# Side-chain variants of a minibinder against DsrE

The site on the sulfur reduction protein DsrE from Acidithiobacillus posed a problem of mixed chemistry. A binder had to cover a largely nonpolar surface of helix and strand, bordered by basic side chains, amides and loop backbone.

Target sequence: MQPTEDAEEKNILIIATSGPSTPHRCAPPFYLASVLTSMEHTVNMFFTMEGVKLMERGIPEHFSAMPGGQNIMGFIRAAKMAGVNMYVCKAALPGYGVSEDRLLPEINGIASAGDLARMITSCDQLLSL

Starting binder, 63 residues: DNFERLKKEFAKIVDKALSGKINRKEARQAFVELGKKFAEEVGYLFGLTPDEFADIFVEILFN

Predicted structure:
Amino acid sequence: MQPTEDAEEKNILIIATSGPSTPHRCAPPFYLASVLTSMEHTVNMFFTMEGVKLMERGIPEHFSAMPGGQNIMGFIRAAKMAGVNMYVCKAALPGYGVSEDRLLPEINGIASAGDLARMITSCDQLLSL
Amino acid sequence: DNFERLKKEFAKIVDKALSGKINRKEARQAFVELGKKFAEEVGYLFGLTPDEFADIFVEILFN
Repeated sequence: MQPTEDAEEKNILIIATSGPSTPHRCAPPFYLASVLTSMEHTVNMFFTMEGVKLMERGIPEHFSAMPGGQNIMGFIRAAKMAGVNMYVCKAALPGYGVSEDRLLPEINGIASAGDLARMITSCDQLLSL
Repeated sequence: DNFERLKKEFAKIVDKALSGKINRKEARQAFVELGKKFAEEVGYLFGLTPDEFADIFVEILFN
């Protein structure tokens, strides 16, 4: 009886729109995502707008929220190790100059508008930054 | 151990916010106090002040 009483598990979608132009906004979504997986939630992050640049090789390695702090790549890897799923908006890539072949191996996929619609309608909680 | 304890405090605030047990004002105050603890005990707060820390997470959770 006790082992079958779950903490409420939710399917949580985080839409991440911030990129290198606002470095102080880039790390918090990954940290929150990692904490949510430690609470036994399923967490999907969807990167769109400038957020797609965080998934491009060479970008997240070059900046951090503070001097001497963990760079954004470190937060990405920590979130991946925690079990966070990461998807990149296909439609946003051309506008931000990102090629599909330059995306990080950490992503789970490149998502269409239809994929996003399914994620939104199937999630228990929608968060955005 | 301080880091892990503070992560658990963060998770508790998040859980209360997502379940509707605290409102935006209560969550903001809790995040401000937690941000002060992270800054003092860990020395790291994403390059943010405790108020900025709280504003960002309240924006994510209540927007």

All structures and binding effects were computed, and none was measured. Each variant was made from, and compared with, the baseline, meaning the best design up to that point.

## Ile60Met

Binder Ile60, in helix 4, rested against target Leu32, Leu127 and Leu129. On mutation to methionine, affinity was predicted to increase. Met60 exchanged Leu127 for target Pro29, suggesting that a flexible, unbranched chain fitted this nonpolar patch better. The mutation was carried forward.

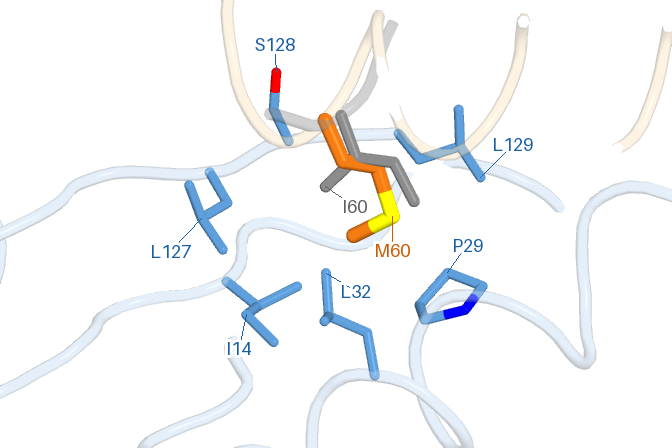
Ile60Met near target Pro29, Leu32, Leu127 and Leu129, with the old side chain gray, the new one orange and target residues blue. Dashes in these pictures mark polar contacts in a single prediction; the text goes by what most predictions agree on, which may be fewer bonds.

## Lys7Phe

Binder Lys7, in helix 1, lay against target Val35. With phenylalanine, the binder's modelled hold loosened. The ring touched target Tyr31, Val35 and Ser38, but may have been too bulky to sit comfortably among them. The baseline was retained.

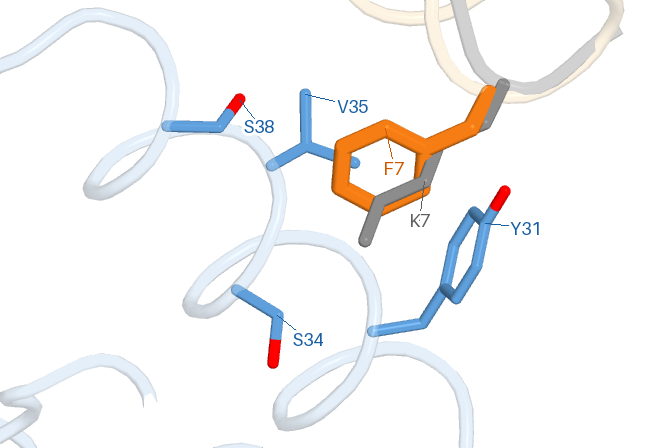
Lys7Phe beside target Tyr31, Ser34, Val35 and Ser38.

## Phe10Val

Binder Phe10, in helix 1, contacted target Tyr31, Leu32 and Val35. The valine mutant was expected to bind far more avidly than the baseline. Val10 kept Tyr31 and Val35, while both it and binder Phe57 lost Leu32. Binder Tyr44 moved from target Met66 and Phe75 to Gly69 and Gln70, forming a backbone-to-backbone hydrogen bond with Gln70. The smaller residue probably let the binder settle differently against that loop. Phe10Val joined Ile60Met in the baseline.

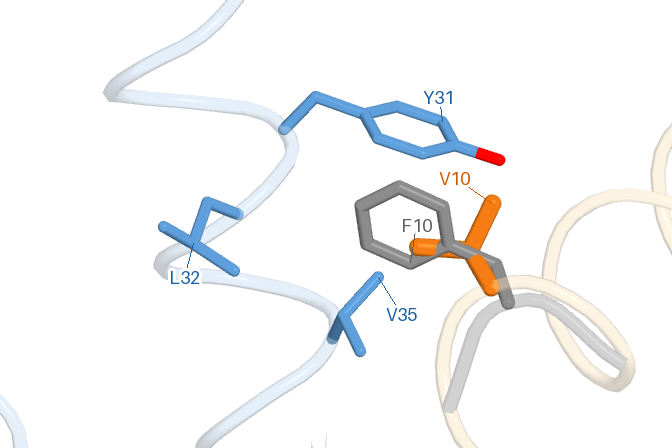
Phe10Val beside target Tyr31, Leu32 and Val35.

## Ile56Val

Binder Ile56, in helix 4, met target Pro28 and Leu129. On shortening to valine, predicted affinity stayed about level. Val56 kept the same partners, so the extra methyl group seemed dispensable. The mutation was not adopted.

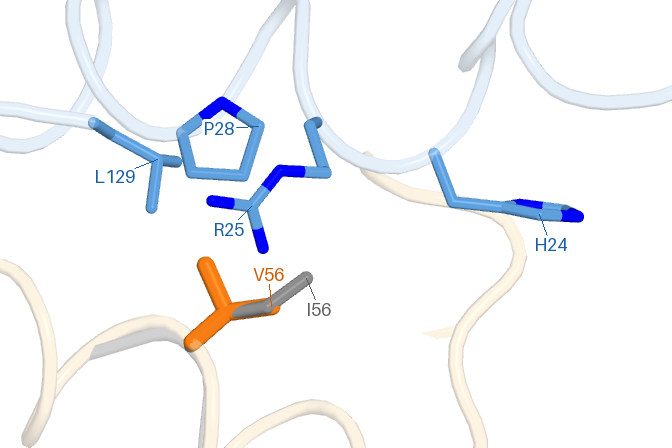
Ile56Val near target His24, Arg25, Pro28 and Leu129.

## Met60Arg

Binder Met60 sat among target Pro28, Pro29, Leu32 and Leu129. With arginine, the computed hold loosened sharply, and the binder could not be placed reliably. Burying a charge in a nonpolar patch, close to target Arg25, was a plausible cause. Methionine was kept.

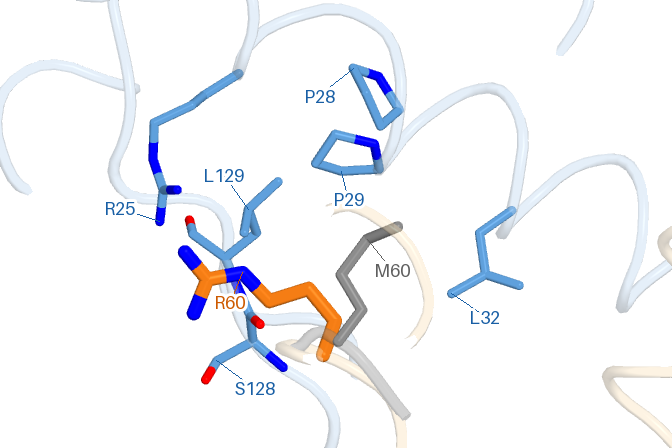
Met60Arg overlaid on the earlier design's pose, near target Arg25, Pro28, Pro29, Leu32 and Leu129.

## Phe57Tyr

Binder Phe57, in helix 4, leaned on target Pro28 and Tyr31. The tyrosine mutant was predicted to bind far less avidly than the baseline and was discarded. No dependable model of the complex emerged, although the added hydroxyl might have been buried without a hydrogen-bond partner.

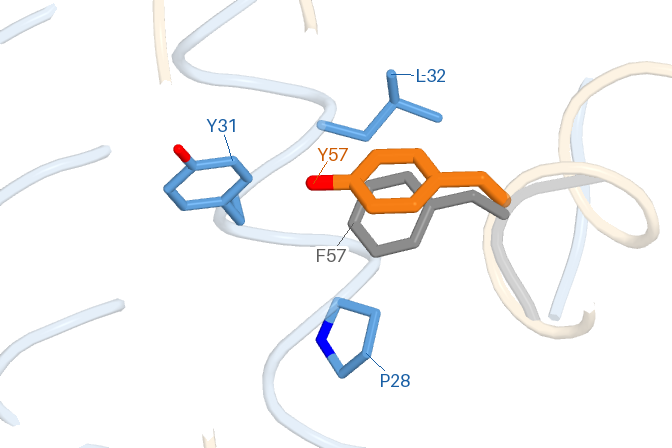
Phe57Tyr overlaid on the earlier design's pose, near target Pro28, Tyr31 and Leu32.

## Lys7Leu

Binder Lys7 still touched target Val35. On replacement by leucine, computed affinity hardly moved. Leu7 instead made a backbone hydrogen bond to target Tyr31, apparently an even trade, and lysine remained.

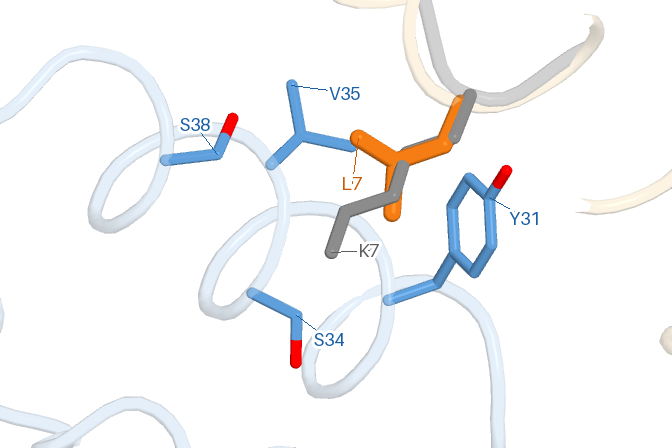
Lys7Leu beside target Tyr31, Ser34, Val35 and Ser38.

## Asn63Thr

Asn63, the binder's last residue, grazed target Ser128. With threonine, the predicted hold was essentially unchanged. Thr63 only brushed target Leu126, consistent with a loosely engaged terminus. The baseline stood.

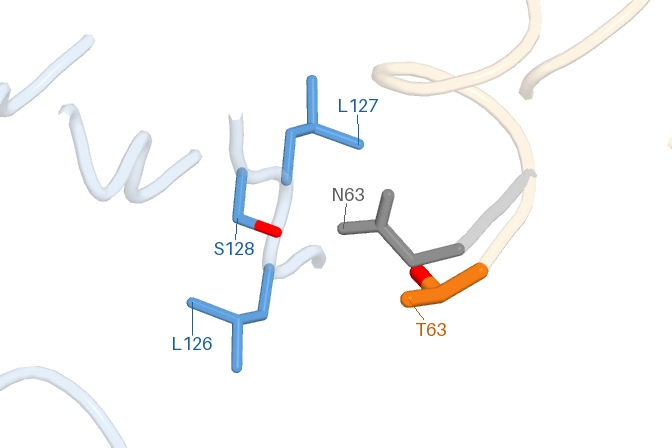
Asn63Thr near target Leu126, Leu127 and Ser128.

## Lys7Ile

Isoleucine replaced binder Lys7, the neighbour of target Val35. The mutant was expected to bind much as the baseline did and was not retained. Ile7 lay against target Tyr31 instead, suggesting that aliphatic chains offered no advantage over lysine's hydrocarbon stem.

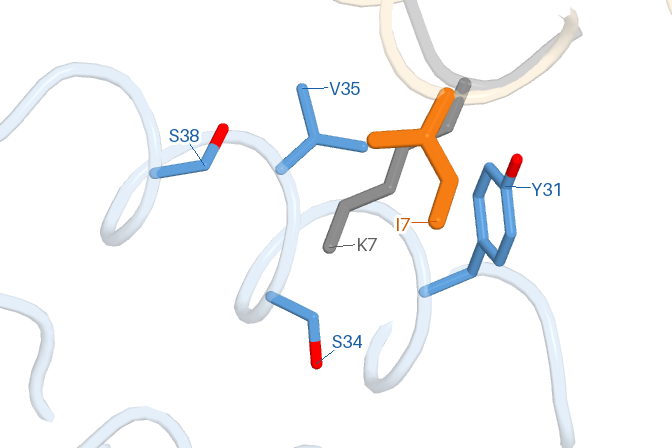
Lys7Ile beside target Tyr31, Ser34, Val35 and Ser38.

## Val10Ala

Binder Val10 contacted target Tyr31 and Val35. On truncation to alanine, predicted affinity fell steeply. Ala10 reached only Val35. Target Tyr31 lost binder Leu45 and gained Phe38, while binder Tyr44 gave up its hydrogen bond to target Gln70 and returned to Met66. Alanine seemed too small, and phenylalanine too large, to support the baseline's arrangement. Valine was kept.

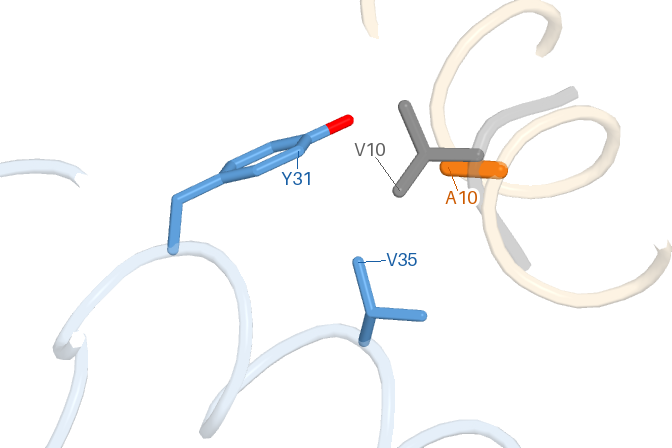
Val10Ala beside target Tyr31 and Val35.

## Leu6Ile

Binder Leu6, in helix 1, scarcely reached target Tyr31. With isoleucine, the modelled hold remained about the same. Ile6 was equally peripheral, and binder Lys7 lost contact with target Val35 at no evident cost. Leucine stayed.

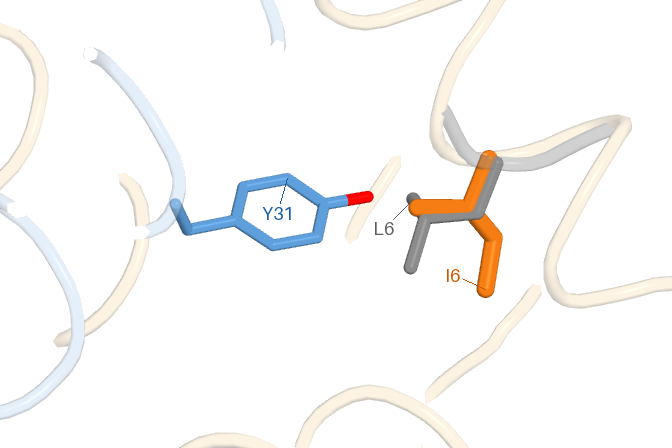
Leu6Ile near target Tyr31.

## Asp15Asn

Binder Asp15, in helix 1, lay against target Met39. The asparagine mutant was predicted to bind about as avidly as the baseline and was set aside. Asn15 preserved the contact, which presumably did not depend on charge.

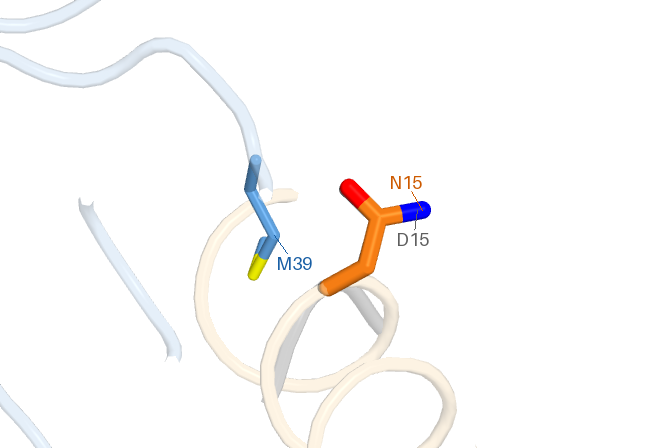
Asp15Asn beside target Met39.

## Glu59Gln

Binder Glu59, in helix 4, formed a salt bridge with target Arg25 and touched Leu129. On mutation to glutamine, computed affinity dropped greatly. Gln59 kept Leu129 but lost the salt bridge, the likeliest cause. The interface also shifted: binder Phe3 and Leu6 replaced Val10 against target Tyr31, and binder Tyr44 lost its hydrogen bond to target Gln70. Glutamate was retained.

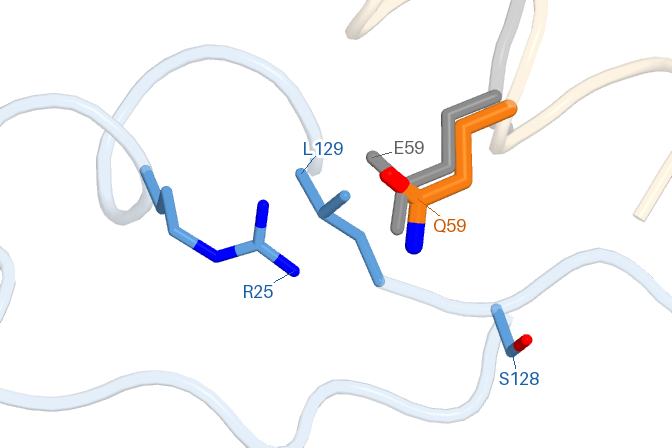
Glu59Gln near target Arg25, Ser128 and Leu129.

## Phe57Met

The ring of binder Phe57 contacted target Pro28 and Tyr31. With methionine, the predicted hold changed little, although Met57 merely skimmed target Leu32. Taken with Phe57Tyr, this suggested that nonpolar character mattered more here than aromatic contacts. The baseline kept phenylalanine.

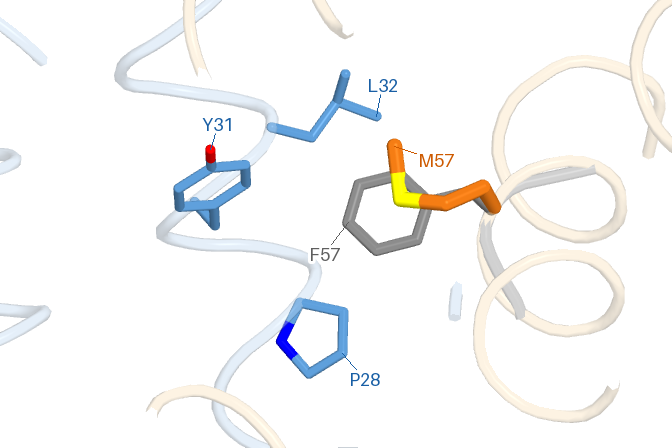
Phe57Met near target Pro28, Tyr31 and Leu32.

## Lys8Ala

Binder Lys8, in helix 1, had no persistent partner on the target. The alanine mutant was expected to bind like the baseline and was not adopted. Ala8 likewise stayed clear of the target, which probably explained the tolerance.

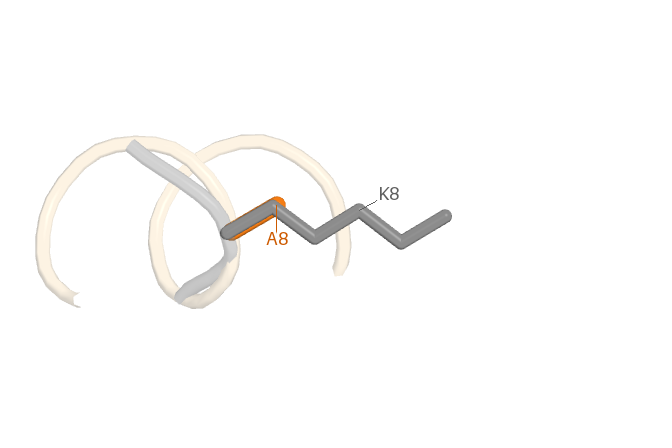
Lys8Ala, with no target residue close enough to be drawn.

## Asn63Gln

Binder Asn63 made only glancing contact with target Ser128. On extension to glutamine, predicted affinity stayed roughly put. Gln63 hydrogen-bonded to Ser128, but competition from water may have offset any gain. Asparagine remained.

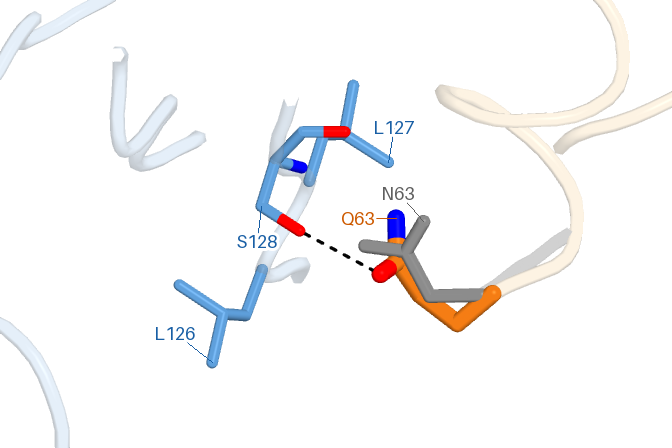
Asn63Gln near target Leu126, Leu127 and Ser128.

## Gly43Asp

Binder Gly43, in helix 3, lightly touched target Met66. With aspartate, the modelled hold loosened severely, and glycine was kept. Asp43 found no stable partner, binder Val10 left target Tyr31, and binder Tyr44 lost target Gly69 and the Gln70 hydrogen bond. Direct contacts did not explain the result, but glycine may have permitted a backbone shape that positioned Tyr44.

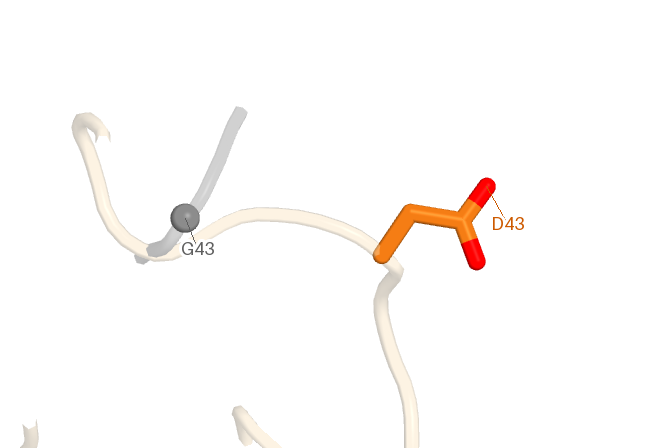
Gly43Asp, with the old binder overlaid on the new pose and no target residue close enough to be drawn.

## Phe46Asp

Binder Phe46, in helix 3, nestled among target Ala27, Pro28, Tyr31 and Phe75. The aspartate mutant was predicted to bind far less avidly than the baseline and was rejected. Asp46 only grazed target Met66, Gly69, Gln70 and Phe75, and binder Tyr44 lost its contacts with Gly69 and Gln70. A short, charged group was probably unable to fill the ring's nonpolar seat.

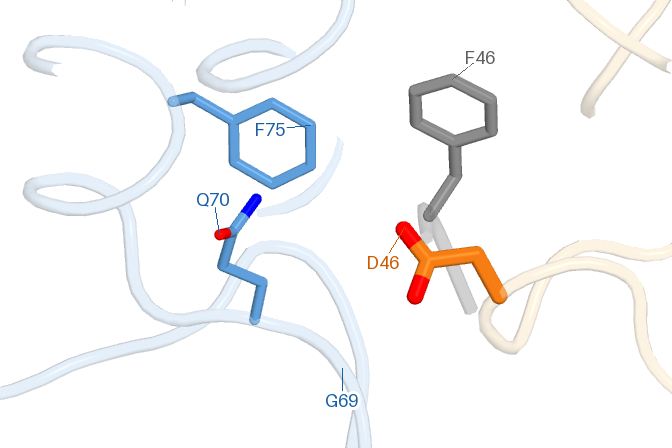
Phe46Asp near target Gly69, Gln70 and Phe75, with the old binder overlaid on the new pose.

## The design carrying Phe10Val and Ile60Met

The best design combined Phe10Val and Ile60Met. Its interface was modelled with confidence, and it was predicted to bind far better than the starting binder.

Final sequence: DNFERLKKEVAKIVDKALSGKINRKEARQAFVELGKKFAEEVGYLFGLTPDEFADIFVEMLFN

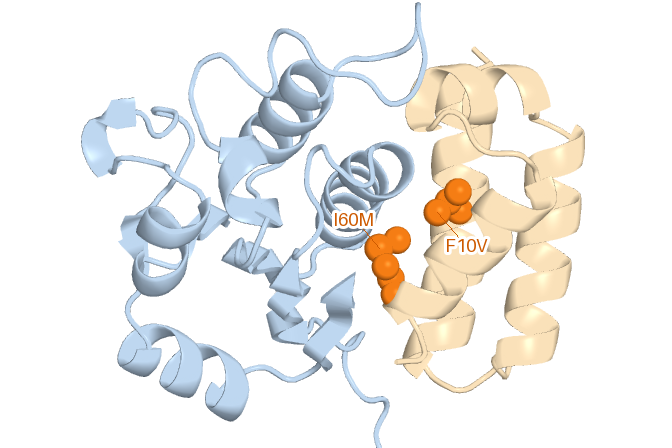
The final complex, with the target pale blue, the binder pale orange and the side chains changed by Phe10Val and Ile60Met as orange spheres.

## What the predictions favored

The predictions favored nonpolar side chains sized to the target helix running from Ala27 to Met39. At binder position 10, facing target Tyr31 and Val35, valine was much preferred to either phenylalanine or alanine. Position 60 was best served by flexible methionine, position 46 by its hydrophobic ring, and position 57 by phenylalanine or methionine. Binder Ala11, Val14, Leu45 and Leu61 extended this surface but were not varied.

The favored polar features were an acidic residue at binder position 59, paired with target Arg25, and the backbone hydrogen bond from binder Tyr44 to target Gln70. That bond appeared with the large predicted gain and vanished in several large losses, although its contribution was never isolated. Binder positions 6, 8, 15, 56 and 63 tolerated the mutations tried without benefit, as did position 7 with aliphatic replacements.

The changes to avoid in the binder were a charge at 46 or 60, a ring hydroxyl at 57, loss of the charge at 59, aspartate in place of Gly43, and phenylalanine at 7.